Scientist: The target is small ribosomal subunit protein bS6 from Alienimonas: MPATAEAPAPGTSEEAHDPAVEGLYEGMFVFDSADYATDGEEYVARVLELIGKAGGSVDADRMWVDGRLAYPIRNKRKGVHHIVLFRMPPKNIKDLDRACRLEDRILRHMVIRPPEEIYHATVDVVNPSDEGDDDVEVPE

The starting minibinder is: GPPSYAEDIKYKKDGDNYTFTYKAYKVEDGDIIYDYEYEVTVNGKDKLLAELIFILKILLLFPQ

Predicted starting complex, target first:
Amino acid sequence: MPATAEAPAPGTSEEAHDPAVEGLYEGMFVFDSADYATDGEEYVARVLELIGKAGGSVDADRMWVDGRLAYPIRNKRKGVHHIVLFRMPPKNIKDLDRACRLEDRILRHMVIRPPEEIYHATVDVVNPSDEGDDDVEVPE
Amino acid sequence: GPPSYAEDIKYKKDGDNYTFTYKAYKVEDGDIIYDYEYEVTVNGKDKLLAELIFILKILLLFPQ
């Protein structure tokens, strides 16, 4: 008898909002150090553009490390490593990867899907709130 | 080409270290193709520092 009490919960027509399921991603992009010194803003802007074209949105980005590569990439011995924290539908990751492979300005890239708590903590370190973020304290 | 994507990342504190496991993927012909599952142990005083060292390490594992 009570089986008729199981009305579906149609309470919401689907919110008329973006149906894309988004993942949280961390990307590391490597540029030639000499090119970065000359045109670094353009190189970074290109990476952010590629992420946007693949349907992603960026939460934070920053130059992370500039240093000697453990081995040459395209005969380059130094690289600027730029980190980007972004949201993107998982189905679009392959499109971003292809775009990065075709982009001559990007020597190397790696995208990971980090644990959510680490994603958010990384965003806070990379793009801290406005208070006290002018000088990153370097542990010695 | 070499793997350029990783997901299914898990980590565990192990004394003064963090051990990460992850599944690596190649992206070829518009598909994401599973390569292998790897384990990497890094030294880091907290999980955030350890993860940043981790992504740098796996970036270097796959030469051009």
């Amino acid at each position: 008898m009570p089986a008729t009490a199981e009305a579906p919960a149609p309470g919401t027509s689907e919110e008329a909002h973006d149906p894309a399921v988004e993942g949280l991603y961390e990307g590391m992009f490597v540029f030639d150090s000499a090119d970065y010194a000359t045109d670094g803003e353009e190189y970074v802007a290109r990476v952010l553009e590629l992420i946007g074209k693949a349907g992603g949105s960026v939460d934070a980005d920053r130059m992370w490390v500039d240093g000697r590569l453990a081995y040459p990439i395209r005969n380059k011995r130094k690289g600027v490593h730029h980190i980007v924290l972004f949201r993107m539908p998982p189905k679009n990751i392959k499109d971003l990867d292809r775009a990065c492979r075709l982009e001559d300005r990007i020597l190397r890239h790696m995208v990971i899907r980090p644990p959510e708590e680490i994603y958010h903590a990384t965003v806070d370190v990379v793009n801290p709130s406005d208070e006290g973020d002018d000088d990153v304290e370097v542990p010695e | 080409g070499p793997p350029s994507y990783a997901e299914d990342i898990k980590y565990k504190k192990d004394g003064d270290n963090y051990t990460f496991t992850y599944k690596a993927y190649k992206v070829e012909d518009g598909d994401i193709i599973y390569d292998y599952e790897y384990e990497v142990t890094v030294n880091g005083k907290d999980k955030l520092l350890a993860e940043l060292i981790f992504i740098l390490k796996i970036l270097l594992l796959f030469p051009q």

Colleague: All structures and binding effects here are computed, not measured.

Scientist: The first mutant is Pro63Trp. The binder's Pro63 only grazes target Tyr71.

Colleague: Computed binding is essentially unchanged, so we keep the starting sequence as the working design. Tryptophan rests against target Arg108 and hydrogen-bonds to the His109 backbone, but these additions bring no clear benefit.

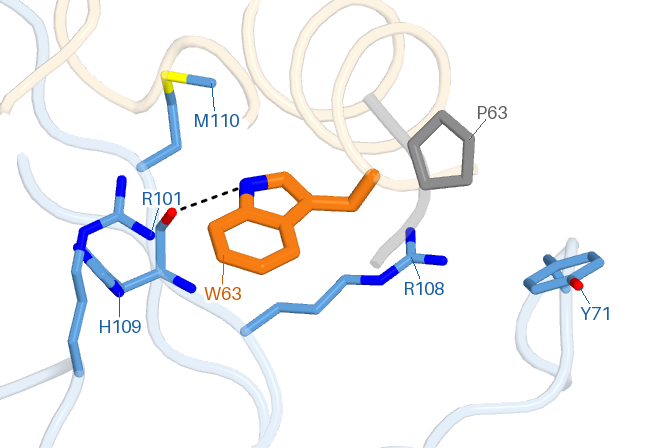
Pro63Trp near target Tyr71, Arg108 and His109, with the old side chain gray, the new one orange and target residues blue. Here and below, any dashes link polar atoms that lie close in one sampled model; the text counts only contacts that most of the models share.

Scientist: What about Val27Lys/Glu51Asp? Val27 contacts target Lys94 and Asp97, while Glu51 touches Ile118 and sits near the like-charged Glu26.

Colleague: The modelled interface deteriorates sharply, and no reliable binding arrangement emerges. Lysine might be repelled by target Lys94, and aspartate keeps the negative charge with less reach, but either explanation is speculative.

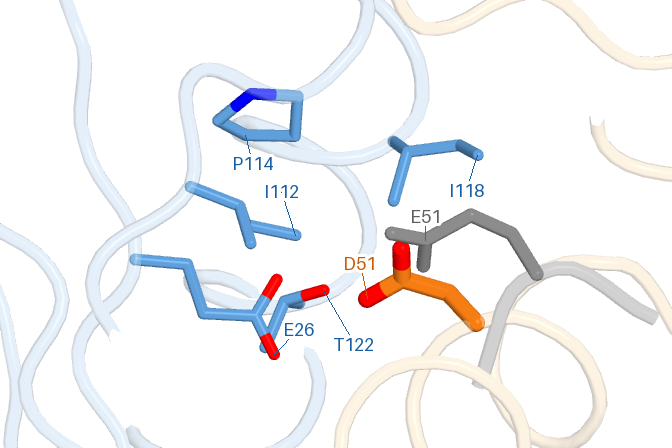
Glu51Asp with target Glu26, Ile112 and Ile118.

Scientist: And Ile32Val/Glu51Ile? Ile32 lies against target Ile93 and Lys94, and Glu51 is again beside Glu26 and Ile118.

Colleague: Computed binding goes down a long way. Ile51 still touches target Ile118, but Val32 trades its partners for Pro10, and binder Leu48 leaves Ala121 and Thr122. The lost packing may outweigh any relief from charge repulsion.

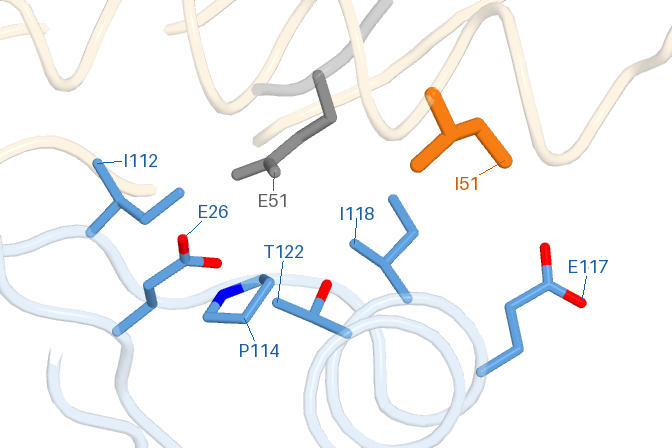
Glu51Ile with target Glu26, Ile112 and Ile118.

Scientist: Next is Pro2Lys/Ile58Val. Pro2 touches target Arg108 and hydrogen-bonds through its backbone to Arg101. Ile58 meets Met110.

Colleague: Here the modelled interface deteriorates. Val58 retains its contact, while Lys2 loses the hydrogen bond and brings positive charge close to target Arg108. Repulsion is plausible, though the smaller valine could contribute.

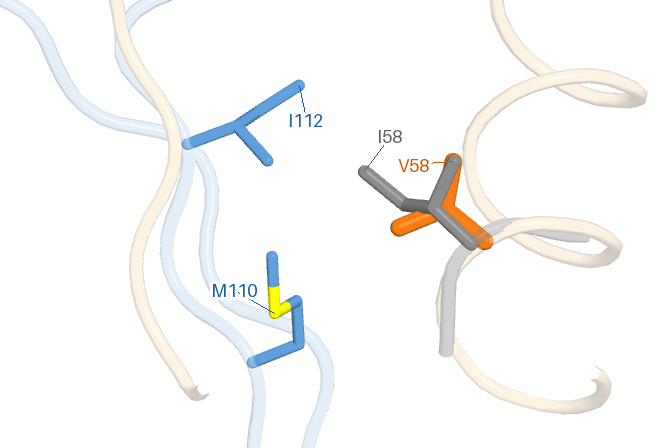
Ile58Val beside target Met110 and Ile112.

Scientist: How does Ile9Phe/Tyr11Phe fare? Ile9 sits against target Ile112 and Pro115. Tyr11 contacts Pro115 and Ile118 and hydrogen-bonds to Glu117.

Colleague: Computed binding goes down steeply, and the binder shifts. Phe9 adds a contact with target Arg113, but Phe11, lacking the hydroxyl, loses the Glu117 bond and only brushes Ile118. That hydroxyl may be an anchor, although bulk at position 9 could also matter.

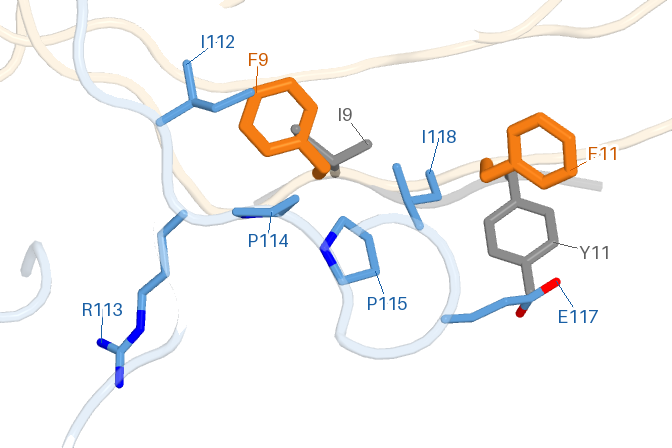
Ile9Phe/Tyr11Phe with target Ile112, Pro115, Glu117 and Ile118.

Scientist: Consider Leu59Phe/Phe62Val. Leu59 nestles among target Met28, Val30, Arg108, His109 and Met110. Phe62 touches Met110, and its backbone hydrogen-bonds to Arg108.

Colleague: The modelled interface deteriorates. Phe59 keeps leucine's partners and takes over the backbone bond to target Arg108, but Val62 makes no lasting contact, and binder Leu56 leaves His81. Losing the aromatic surface at position 62 may be part of the cost.

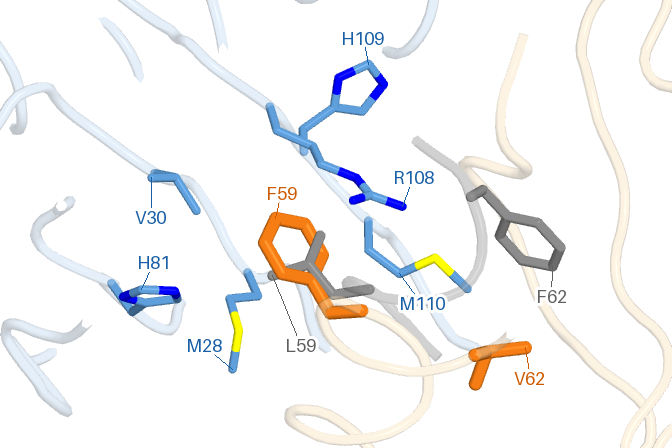
Leu59Phe/Phe62Val with target Met28, Val30, Arg108 and Met110.

Scientist: What happens with Ala50Pro/Lys57Gln? Neither helix residue has a consistent target contact.

Colleague: Computed binding goes up, and this becomes the working design. The binder settles differently, with Pro50 against target Ala121, Thr122 and Val125. Gln57 contacts Glu26, Met28 and Ile112 and hydrogen-bonds to the Met110 backbone. Binder Leu49 and Ile53 now reach Ile118, and Phe54 reaches Met28. Proline can suit a helix's start, and neutral glutamine is easier to bury than lysine, so either could encourage the new fit.

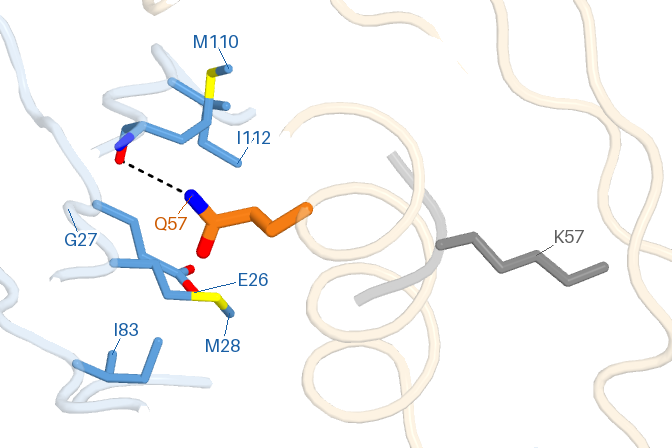
Lys57Gln with target Glu26, Met28, Met110 and Ile112, the old binder overlaid on the new pose.

Scientist: Then Ser4Thr. Ser4 hydrogen-bonds to target Asp97 and Arg101, touches His109, and pairs backbone to backbone with Val111.

Colleague: The modelled interface improves, so Thr4 joins the working design. It retains those interactions except the bond to target Arg101, which now meets the backbone of binder Val27. Gln57 switches its hydrogen bond to Glu26. Threonine keeps a hydroxyl, and its branched shape favors strands, perhaps steadying the pairing.

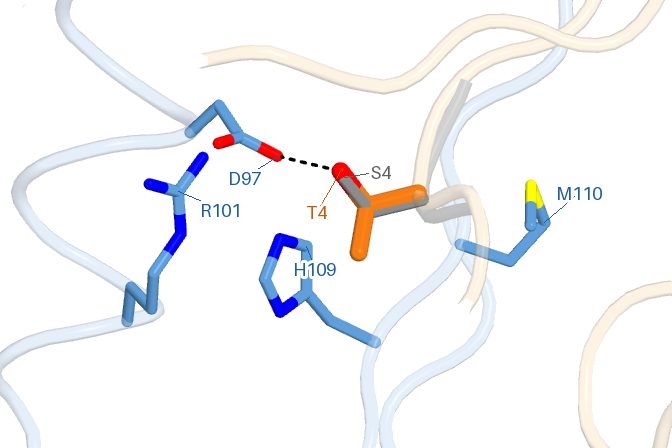
Ser4Thr with target Asp97, Arg101 and His109.

Scientist: What of Leu56Ile/Ile58Leu? Leu56 now has no regular target partner, and Ile58 just skims target His81.

Colleague: Computed binding goes up, and both mutations carry forward. Ile56 still has no partner and Leu58 still skims His81, though binder Ile53 gains target Ile112. The mutated residues' own contacts don't explain the gain.

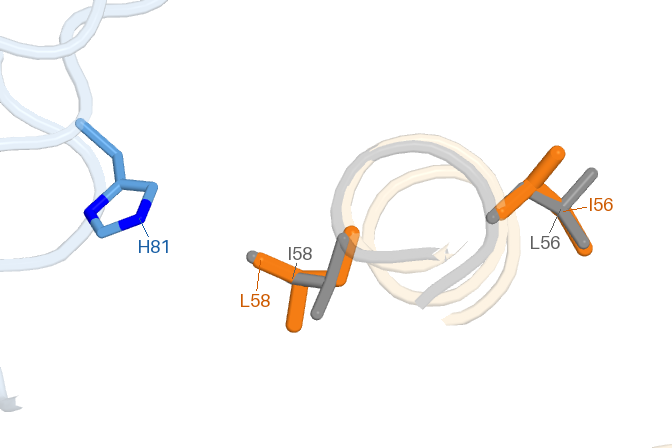
Leu56Ile/Ile58Leu with target His81.

Scientist: Now Ile9Thr/Phe62Tyr. Ile9 touches target Ile112 and Pro115, and Phe62 now lies along the loop residues Leu69, Ala70, Tyr71 and Ile73.

Colleague: With this pair, computed binding goes down. Tyr62 keeps the loop contacts and adds a hydrogen bond to target His81, but Thr9 loses Ile112. A smaller, polar residue may cover that hydrophobic spot poorly, and burying tyrosine's hydroxyl could have its own cost.

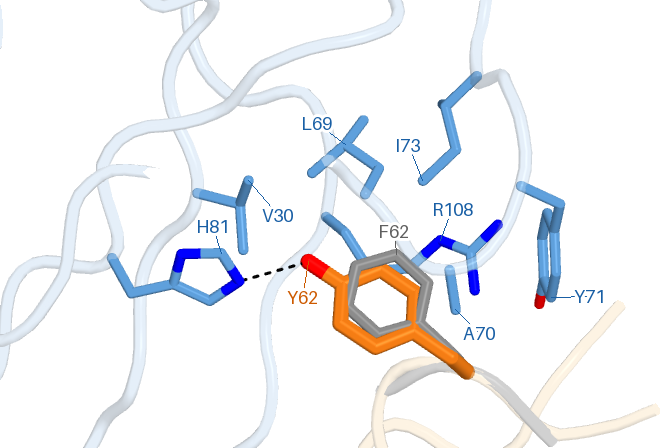
Phe62Tyr with target Leu69, Tyr71, Ile73 and His81.

Scientist: And Leu60Ile, where the leucine rests on target Met110?

Colleague: The modelled interface deteriorates. Isoleucine still reaches Met110, but neighboring binder Leu61 loses target Val30 and its backbone bond to Arg108. Branching next to the backbone suits helices less well and may disturb this end.

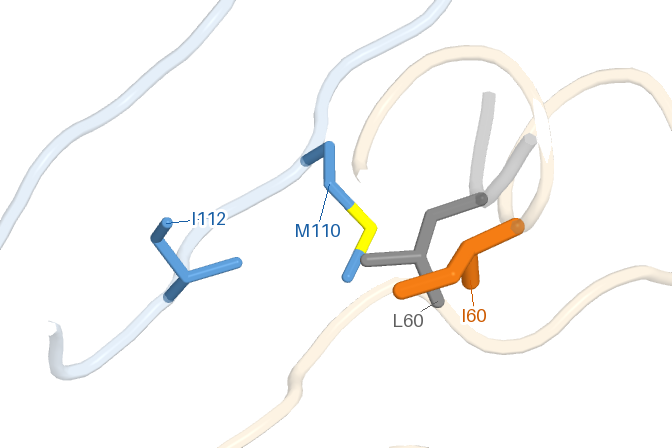
Leu60Ile beside target Met110 and Ile112.

Scientist: What about Tyr34Gln/Leu61Phe? Tyr34 has no stable target contact. Leu61 sits among target Met28, Val30, Arg108, His109 and Met110, with that backbone bond to Arg108.

Colleague: Computed binding goes down heavily. Phe61 loses target His109 and Met110, and its backbone bonds to Tyr71 instead. The ring may fit poorly here. Gln34 remains off the interface, though it could affect the binder's fold.

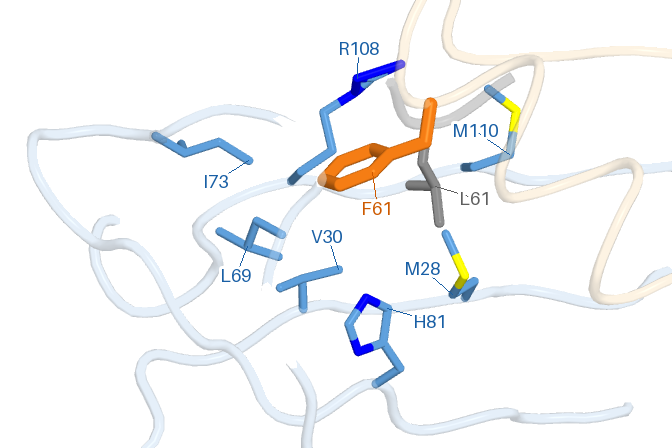
Leu61Phe with target Met28, Val30, Arg108 and Met110.

Scientist: Take Thr4Met/Ala6Tyr. Thr4 bonds to target Asp97, touches His109 and pairs with Val111. Ala6 touches Ile112 and pairs with the backbones of Val111 and Arg113.

Colleague: The modelled interface deteriorates severely, leaving no dependable placement for the binder. Methionine lacks the hydroxyl, and tyrosine might crowd the paired strands, but their effects can't be separated.

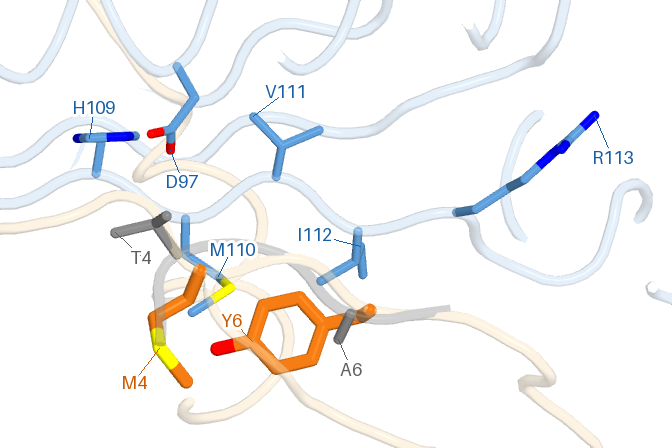
Thr4Met/Ala6Tyr overlaid on the earlier pose, with target Asp97, Val111, Ile112 and Arg113.

Scientist: How about Glu37Lys/Leu60Pro? Glu37 has no persistent target contact, and Leu60 meets target Met110.

Colleague: Computed binding goes down by a wide margin. Lys37 stays clear of the target and Pro60 still touches Met110, but binder Leu61 again loses Val30 and its Arg108 bond. Proline cannot donate a backbone hydrogen bond and may distort the helix this far along, although the charge reversal could contribute.

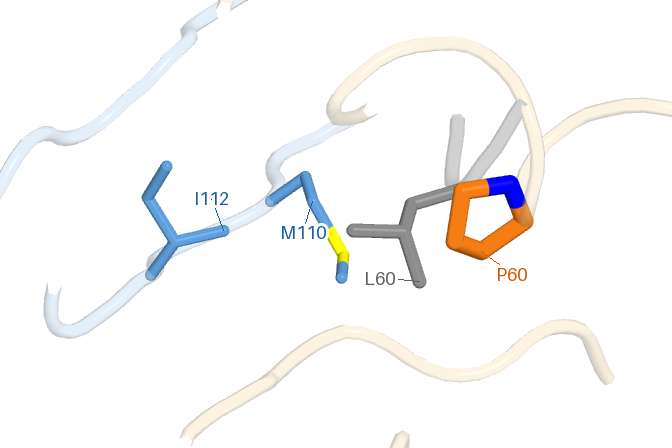
Leu60Pro beside target Met110 and Ile112.

Scientist: And Ile9Leu/Tyr11Leu? Ile9 contacts target Ile112 and Pro115, while Tyr11 lies against Pro115, Glu117 and Ile118, hydrogen-bonding to Glu117.

Colleague: The modelled interface deteriorates greatly. Leu9 keeps only target Pro115, and Leu11 makes no sustained contact. Hydrophobicity alone seems insufficient, with isoleucine's shape and tyrosine's ring and hydroxyl probably fitting better.

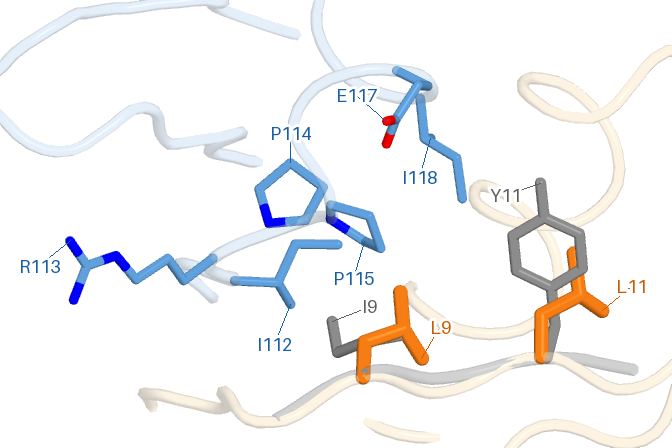
Ile9Leu/Tyr11Leu with target Ile112, Pro115, Glu117 and Ile118.

Scientist: What does Thr4Ser/Pro50Gly do? Thr4 engages target Asp97, His109 and Val111, and Pro50 rests on Ala121 and Thr122.

Colleague: Computed binding goes down. Ser4 regains the bond to target Arg101, but reverses a mutation that helped on its own. Gly50 hardly reaches the target, and binder Phe54 loses Met28 and Val65. Flexible glycine may loosen the helix's fit.

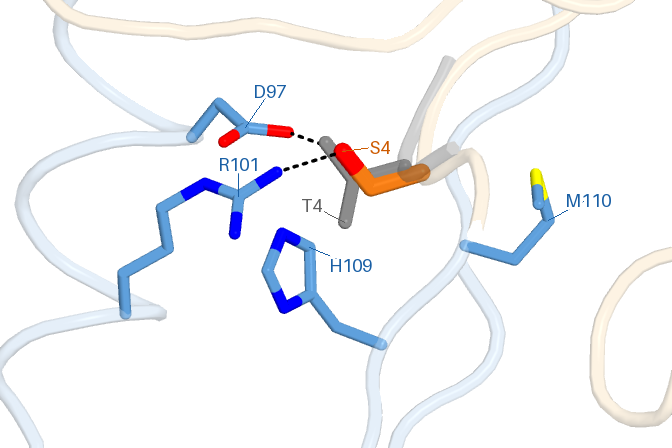
Thr4Ser with target Asp97, Arg101 and His109.

Scientist: Which design is best overall?

Colleague: The one carrying Ser4Thr/Ala50Pro/Leu56Ile/Lys57Gln/Ile58Leu. Its modelled interface is confidently placed and far better than the starting one: GPPTYAEDIKYKKDGDNYTFTYKAYKVEDGDIIYDYEYEVTVNGKDKLLPELIFIIQLLLLFPQ

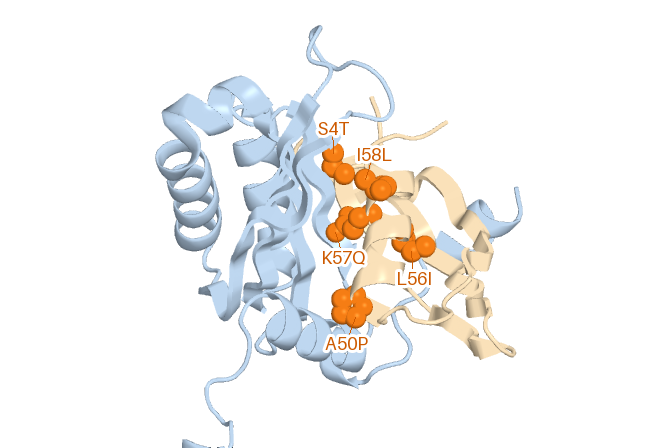
The final complex, with the target pale blue, the binder pale orange and side chains that differ from the start as orange spheres.

Scientist: So what does this target want from a binder?

Colleague: The predictions favor a strand paired with target Val111 and Arg113, with threonine at binder position 4 bonding to Asp97 and a small alanine at 6. Binder Tyr5 covers target Tyr25 and Ile93, Ile9 fits against Ile112 and Pro115, and Tyr11 offers a hydroxyl to Glu117.

They also favor a largely hydrophobic helix face. Binder Leu49, Pro50 and Ile53 meet the target helix around Ile118 and Thr122, Phe54 covers Met28 and Trp64, and neutral Gln57 bonds to Glu26. Leucines at 60 and 61 cover target Met110, and aromatic Phe62 lies along the Tyr71 loop.

They disfavor isoleucine or proline at binder position 60, and suggest avoiding bulk at 4, 6 and 61, positive charge near target Arg108, and replacing Ile9 or Tyr11. Most of those warnings come from paired mutations, so individual blame remains uncertain.